# Side-chain recognition between a minibinder and thioredoxin

The target is thioredoxin, with the sequence: MAVVELNKESFQKTVTGSDFVIVDFWAPWCGPCRSFAPTYEKVSDDHPNIIFAKVNTEEEREIAQYFQIRSIPTLMIFRENVIIFNQPGALPEGSFRELVQKAGELDMVEVHKQIKEENNST

The starting minibinder has the sequence: DSIDSAIKRAVSKGAKQVNYLAKFFQMKIYEEYLKKLKKAKKAGDKKEIKRVLKEHKEALRELKKELKPFLGKNEKEFDRRSKRLIRRLERLA

All structures and binding outcomes here are computed predictions, with no experiment behind them.

## 1. Variant D4R, V11W, S12H

With D4R, V11W and S12H, engagement with the target likely fades sharply. In the starting binder's first helix, Asp4 forms a salt bridge with target Lys102, Val11 rests against target Ile84 and Val111, and Ser12 grazes target Glu118. The variant cannot be placed reliably. Arginine may repel Lys102, and tryptophan may overfill the valine's space, but these effects cannot be separated. The starting design remains the current lead.

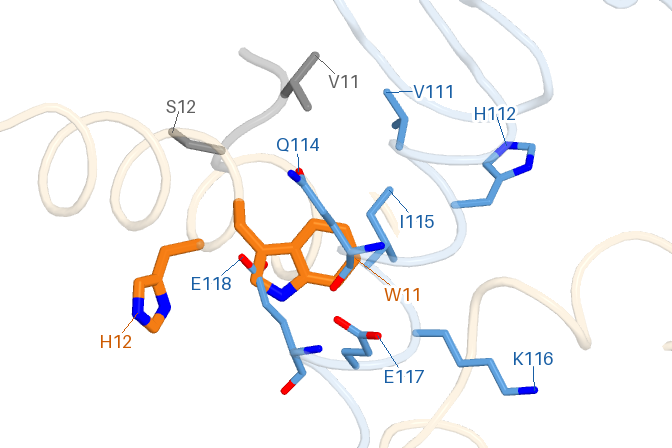
V11W and S12H are overlaid on the earlier pose, with old side chains gray, new ones orange, and target residues including Val111, Ile115 and Glu118 blue. Here and below, any dashes link polar atoms that lie close in one sampled model; only those that persist from model to model count as bonds in the text.

## 2. Variant E31Q

Swapped into the current lead, E31Q is predicted to impair binding. Glu31, in the binder's second helix, lies near the like-charged target Glu62, so a neutral amide might be expected to relieve repulsion. Yet the variant has no dependable pose, and that contact does not explain the loss. Glu31 stays.

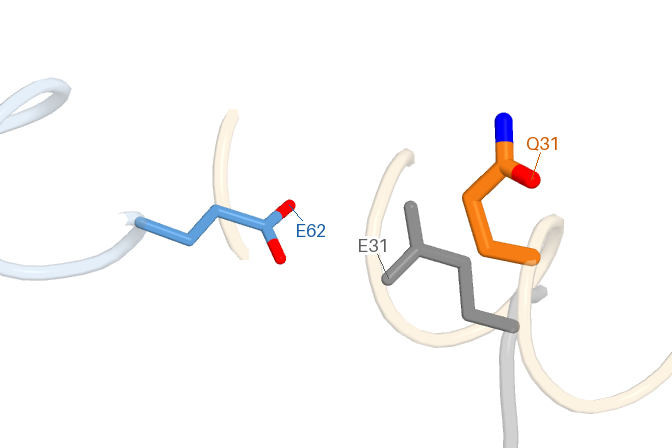
E31Q is shown beside target Glu62.

## 3. Variant V18D, N74R

By the model's reckoning, the variant with V18D and N74R is a weaker binder than the current lead. Val18, in the binder's second helix, leans on target Ile115, while Asn74 in the fourth only brushes target Asn119. No trustworthy arrangement emerges for the variant. Pressing a carboxylate against a hydrocarbon side chain would cost it water without supplying a polar partner, which makes V18D the likelier cause. Neither edit is kept.

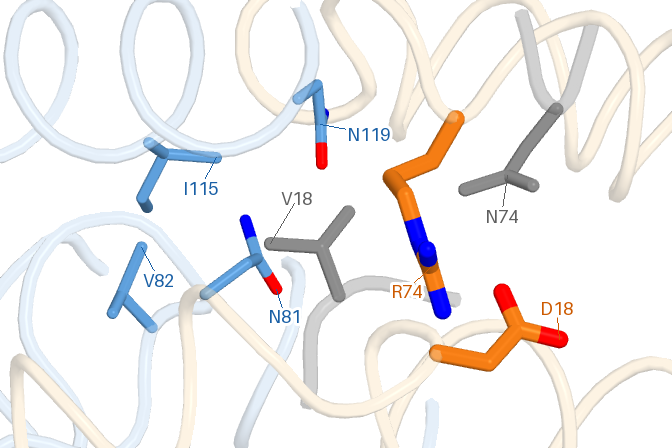
V18D and N74R appear with target Asn81, Val82, Ile115 and Asn119.

## 4. Variant A15D, F70L

Together, A15D and F70L probably impair binding severely. Binder Ala15, in the second helix, sits against target Glu118. Phe70, in a binder loop, contacts target His112 and hydrogen-bonds through its backbone to target Asn119. The variant's placement is uncertain, but aspartate plausibly repels Glu118, and leucine may fit differently from the aromatic ring. Both edits are dropped.

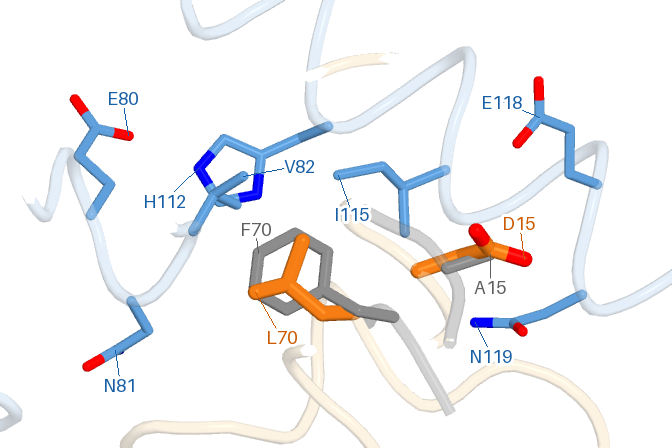
A15D and F70L are drawn with target residues including His112, Glu118 and Asn119.

## 5. Variant K28L

The K28L variant is predicted to outperform the current lead by a wide margin. Lys28, in the binder's second helix, forms a salt bridge with target Glu62. Leucine gives this up and settles against target Lys8 and Phe11. Elsewhere, binder Glu31 gains a salt bridge with target Lys8, and binder Ile3 reaches target Lys102.

An exposed salt bridge often contributes little, because water already solvates both charges well. The likely advantage here is that leucine covers nonpolar surface while removing a positive charge from the neighborhood of Lys8. This variant becomes the current lead.

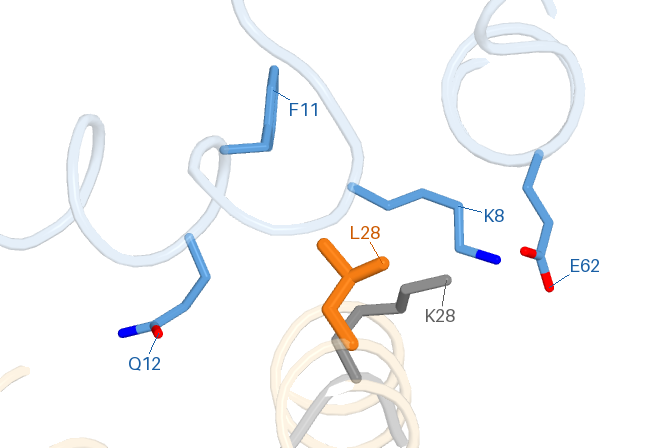
K28L is shown with target Lys8, Phe11, Gln12 and Glu62.

## 6. Variant L71K

For L71K, the computed binding verdict is neutral. Binder loop residue Leu71 only skims target Asn119, and lysine is similarly peripheral to target Asn119 and Asn120. Binder Glu66 gains a hydrogen bond to target Thr16, while binder Phe70 loses contact with target Asn81, Val82 and His112. These shifts may offset one another, and position 71 seems exposed enough to accept a charge. The edit is not retained.

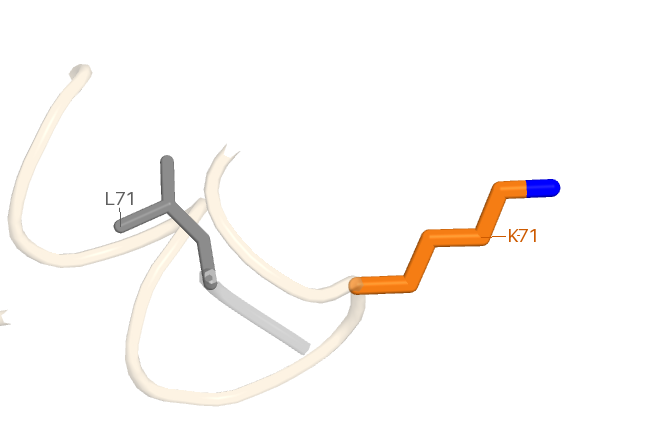
L71K is shown with the old binder overlaid on the new pose and no target residue near enough to draw.

## 7. Variant P69W, F70Y, K73T

With P69W, F70Y and K73T, engagement with the target likely remains steady. Binder position 69 hardly reaches target Lys116 as either proline or tryptophan. Tyr70 preserves the phenylalanine's packing and adds hydrogen bonds to the target's His112 and Glu80 backbone. In the binder's fourth helix, Thr73 still lies against target Asn120, but trades hydrogen bonds with target Asn120 and Thr122 for bonds with Asn119.

New hydrogen bonds often merely replace bonds to water, which may explain the lack of gain. The current lead is unchanged.

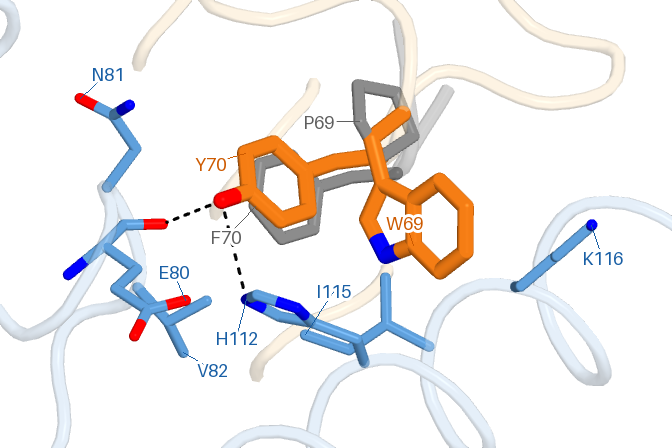
P69W and F70Y appear with target residues including Glu80, His112 and Lys116.

## 8. Variant I7K

Introduced into the current lead, I7K greatly impairs predicted binding. Ile7, in the binder's first helix, nestles against target Lys102 and Leu106, whereas the lysine variant finds no convincing pose. Lysine would bring a charge to a largely nonpolar contact, directly beside a positive target residue, so desolvation and repulsion probably both contribute. Ile7 is kept.

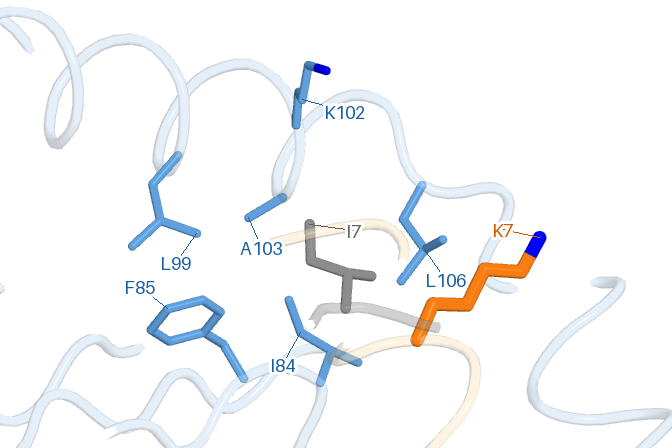
I7K is overlaid on the earlier pose among target residues including Phe85, Lys102 and Leu106.

## 9. Variant L21F, F24L, K35H

The model rates the variant with L21F, F24L and K35H a weaker binder than the current lead. All three edits lie in the binder's second helix. Leu21 fits against target Phe67 and Phe78, but the bulkier phenylalanine meets target Asn81 and Ile83 instead. Leucine at binder position 24 retains target Tyr66 and Phe67 while losing Ile63.

His35 does not sustain the lysine's salt bridge with target Glu9, and the bridge from binder Glu31 to target Lys8 also disappears. Poorer nonpolar fit, lost charge pairing or both could be responsible. The edits are set aside.

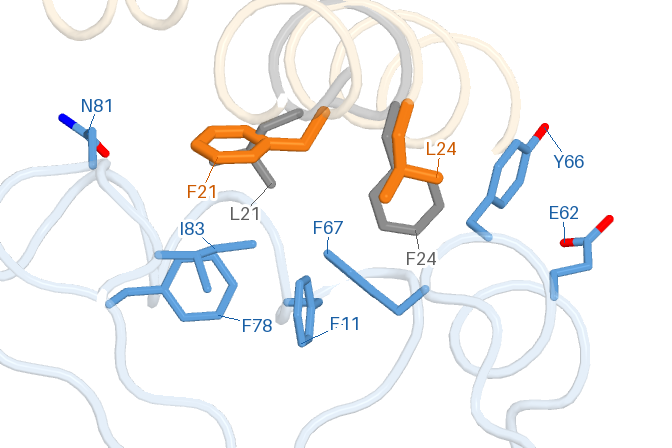
L21F and F24L are drawn with target residues including Tyr66, Phe67, Phe78 and Ile83.

## 10. Variant R9N, G14A, L28K

The combination of R9N, G14A and L28K probably impairs binding. Binder position 9 loses a marginal contact with target Gln87, and the new methyl group at loop position 14 meets target Ile115. Restoring binder Lys28 recovers the salt bridge with target Glu62, but sacrifices packing against target Lys8 and Phe11, along with binder Glu31's bridge to Lys8. Since variant 5 isolates the opposite edit, this reversal is the likeliest cause. The current lead stands.

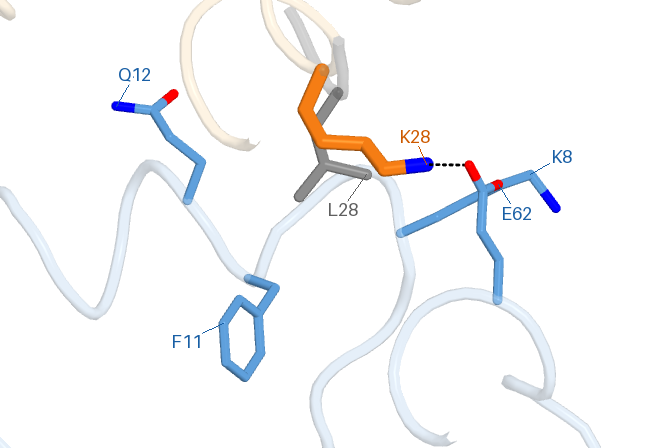
L28K is shown with target Lys8, Phe11, Gln12 and Glu62.

## 11. Variant I7L

The I7L variant is predicted to underperform the current lead. Leucine at binder position 7 still touches target Lys102, but exchanges target Leu106 for Ile84 and Phe85. Isoleucine and leucine are isomers that branch at different carbons. Taken with I7K, the result suggests that this site selects for shape as well as nonpolar character. Ile7 again stays.

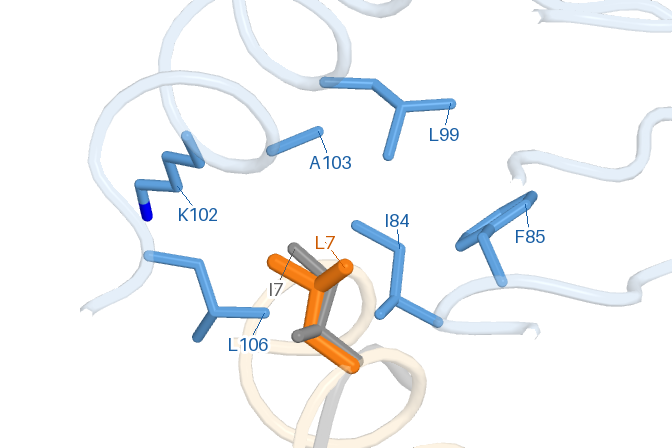
I7L appears with target residues including Ile84, Phe85, Lys102 and Leu106.

## 12. Variant E66A, F70I

For E66A with F70I, the computed binding verdict is favorable. In the binder's third helix, Ala66 keeps the glutamate's contact with target Thr16 and adds a backbone hydrogen bond to target Asn81. Binder Ile70 covers the same target residues as phenylalanine, namely Asn81, Val82, His112 and Ile115, and preserves the backbone bond to Asn119.

Smaller side chains may let this segment seat more comfortably, and removing a charge may lower the cost of shedding water. Neither edit can be credited alone, and both enter the current lead.

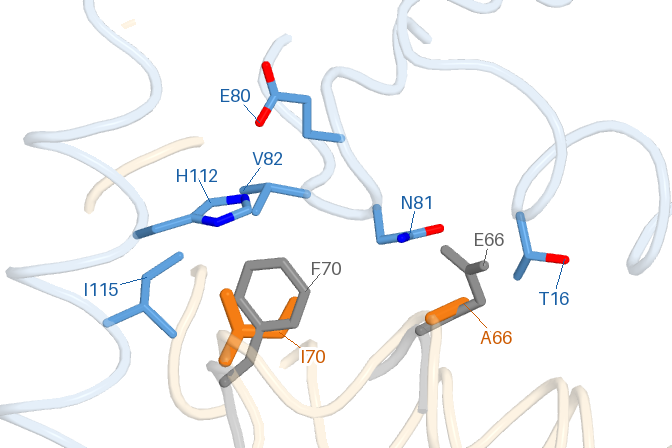
E66A and F70I are shown with target residues including Thr16, Asn81, Val82 and His112.

## 13. Variant A6W, Q17M, I29T

With A6W, Q17M and I29T, engagement with the target likely falls steeply. Binder Ala6 lies against target Phe85 and Gln87. Tryptophan keeps Phe85 but extends to target Leu99, Lys102 and Ala103. Meanwhile, binder Asp4 loses its packing and salt bridge with Lys102, and binder Ala10 parts from Phe85, suggesting that the large ring displaces the first helix.

Binder position 17 stays marginal to target Ile83, and Thr29 retains little of the isoleucine's contact with target Gln12. New packing of binder Tyr20 against target Tyr66, and of binder Pro69 against target His112, apparently cannot compensate. None of the edits is carried forward.

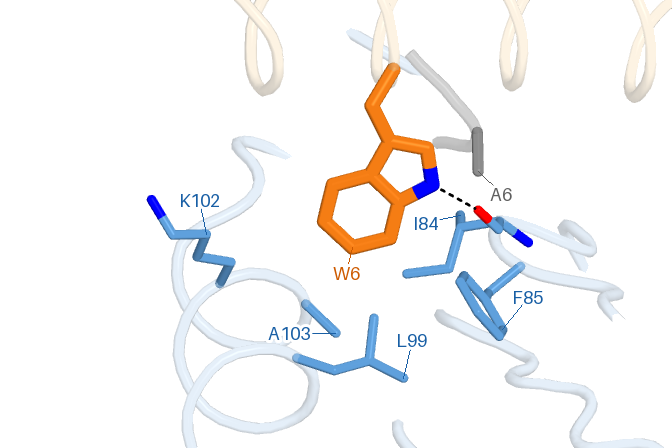
A6W is shown with the old binder overlaid on the new pose, beside target Ile84, Phe85, Leu99, Lys102 and Ala103.

## 14. Variant A10E, Y20Q, N74S

Swapped into the current lead, A10E, Y20Q and N74S boost predicted binding. In the binder's first helix, Ala10 touches target Ile84 and Phe85, and glutamate extends that contact along the strand to Ile83 and Asn86. Its methylene groups may supply packing while its charged tip remains solvated. Binder Gln20 keeps the tyrosine's backbone hydrogen bond to target Tyr66. Binder Ser74 preserves a hydrogen bond to target Asn119 and now also rests against it.

Elsewhere, binder Ala15 and Asn19 gain hydrogen bonds to target Glu118 and Asn119 respectively, and binder Val18 meets target Ile115. Binder Ile70 lets go of target Asn81 and Val82, and binder Lys73 of target Asn119. With the changes so widely spread, the gain belongs to the three edits jointly, and all join the current lead.

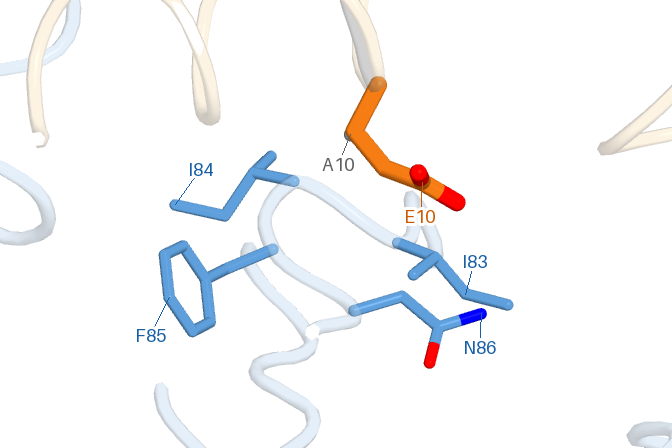
A10E is drawn with target Ile83, Ile84, Phe85 and Asn86.

## 15. Variant R9M, Q17R, F24Y

By the model's reckoning, the variant with R9M, Q17R and F24Y is about as good a binder as the current lead. Binder Met9 gives up only a glancing contact with target Gln87. Binder Arg17 stays against target Ile83 but lacks the glutamine's hydrogen bond to its backbone. Binder Tyr24 holds target Tyr66 and Phe67 without Ile63, and binder Glu32 loses its packing against target Glu9. The preserved aromatic contact may be why these losses matter little. The edits are not adopted.

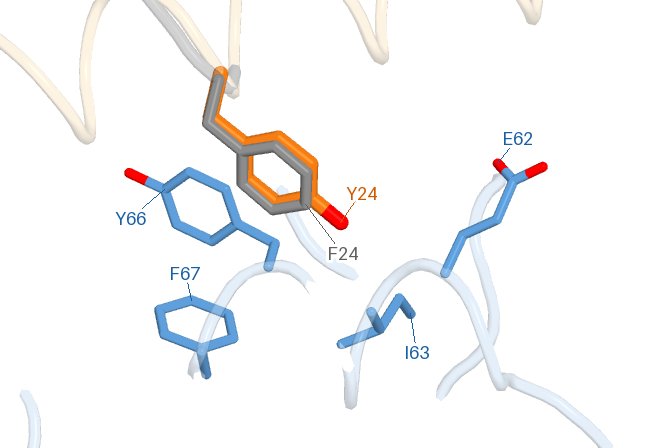
F24Y appears with target Glu62, Ile63, Tyr66 and Phe67.

## 16. Variant I29L

I29L probably makes no appreciable difference to binding. Both isomers at this position in the binder's second helix lie against target Gln12. A flexible glutamine may accommodate either branching pattern, in contrast to the site around binder position 7. Ile29 is retained.

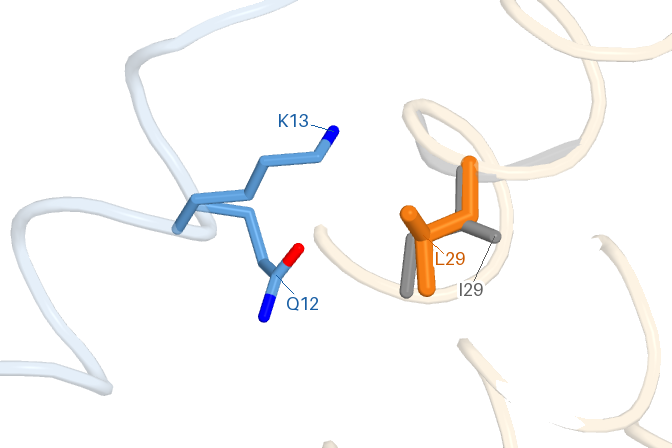
I29L is shown beside target Gln12 and Lys13.

## What thioredoxin asks of a binder

The best design overall is variant 14, which carries A10E, Y20Q, K28L, E66A, F70I and N74S. Its interface is confidently modelled, and its predicted binding is far better than that of the starting design.

Its sequence is: DSIDSAIKREVSKGAKQVNQLAKFFQMLIYEEYLKKLKKAKKAGDKKEIKRVLKEHKEALRELKKALKPILGKSEKEFDRRSKRLIRRLERLA

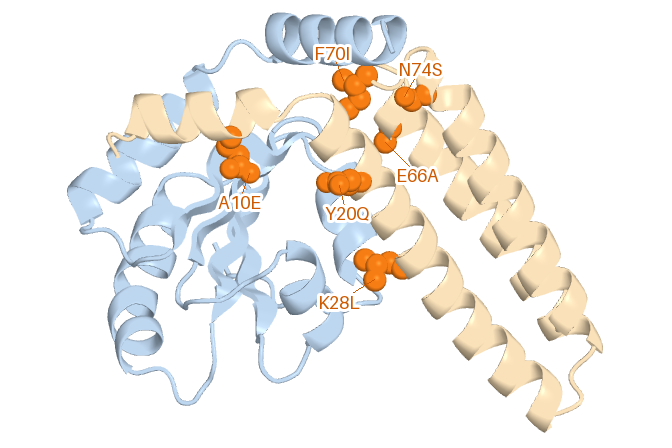
The final complex shows the target in pale blue and the binder in pale orange, with side chains that differ from the start as orange spheres.

The predictions favor nonpolar side chains of well-matched size on the binder's first two helices. The clearest evidence is for isoleucine at position 7, against target Lys102 and Leu106, and leucine at 28, against target Lys8 and Phe11. Combined edits suggest keeping positions 6 and 15 small, valine at 11 and 18, leucine at 21, and an aromatic ring at 24 facing target Tyr66 and Phe67. Binder Phe25 also covers target Phe11 and Val15, though no variant tests it.

Around this core, the favored design pairs binder Asp4, Glu31, Glu32 and Lys35 with target Lys102, Lys8, Lys13 and Glu9 respectively. Binder Ala66 with Ile70, and Glu10 with Gln20 and Ser74, are favored as groups, while positions 69, 71 and 73 appear tolerant.

The predictions argue against charges at nonpolar contacts, tryptophan where the first helix lies close to the target, and new like charges beside target Lys102 or Glu118. They favor side chains that fit the existing surface, with added polar contacts offering no assured gain.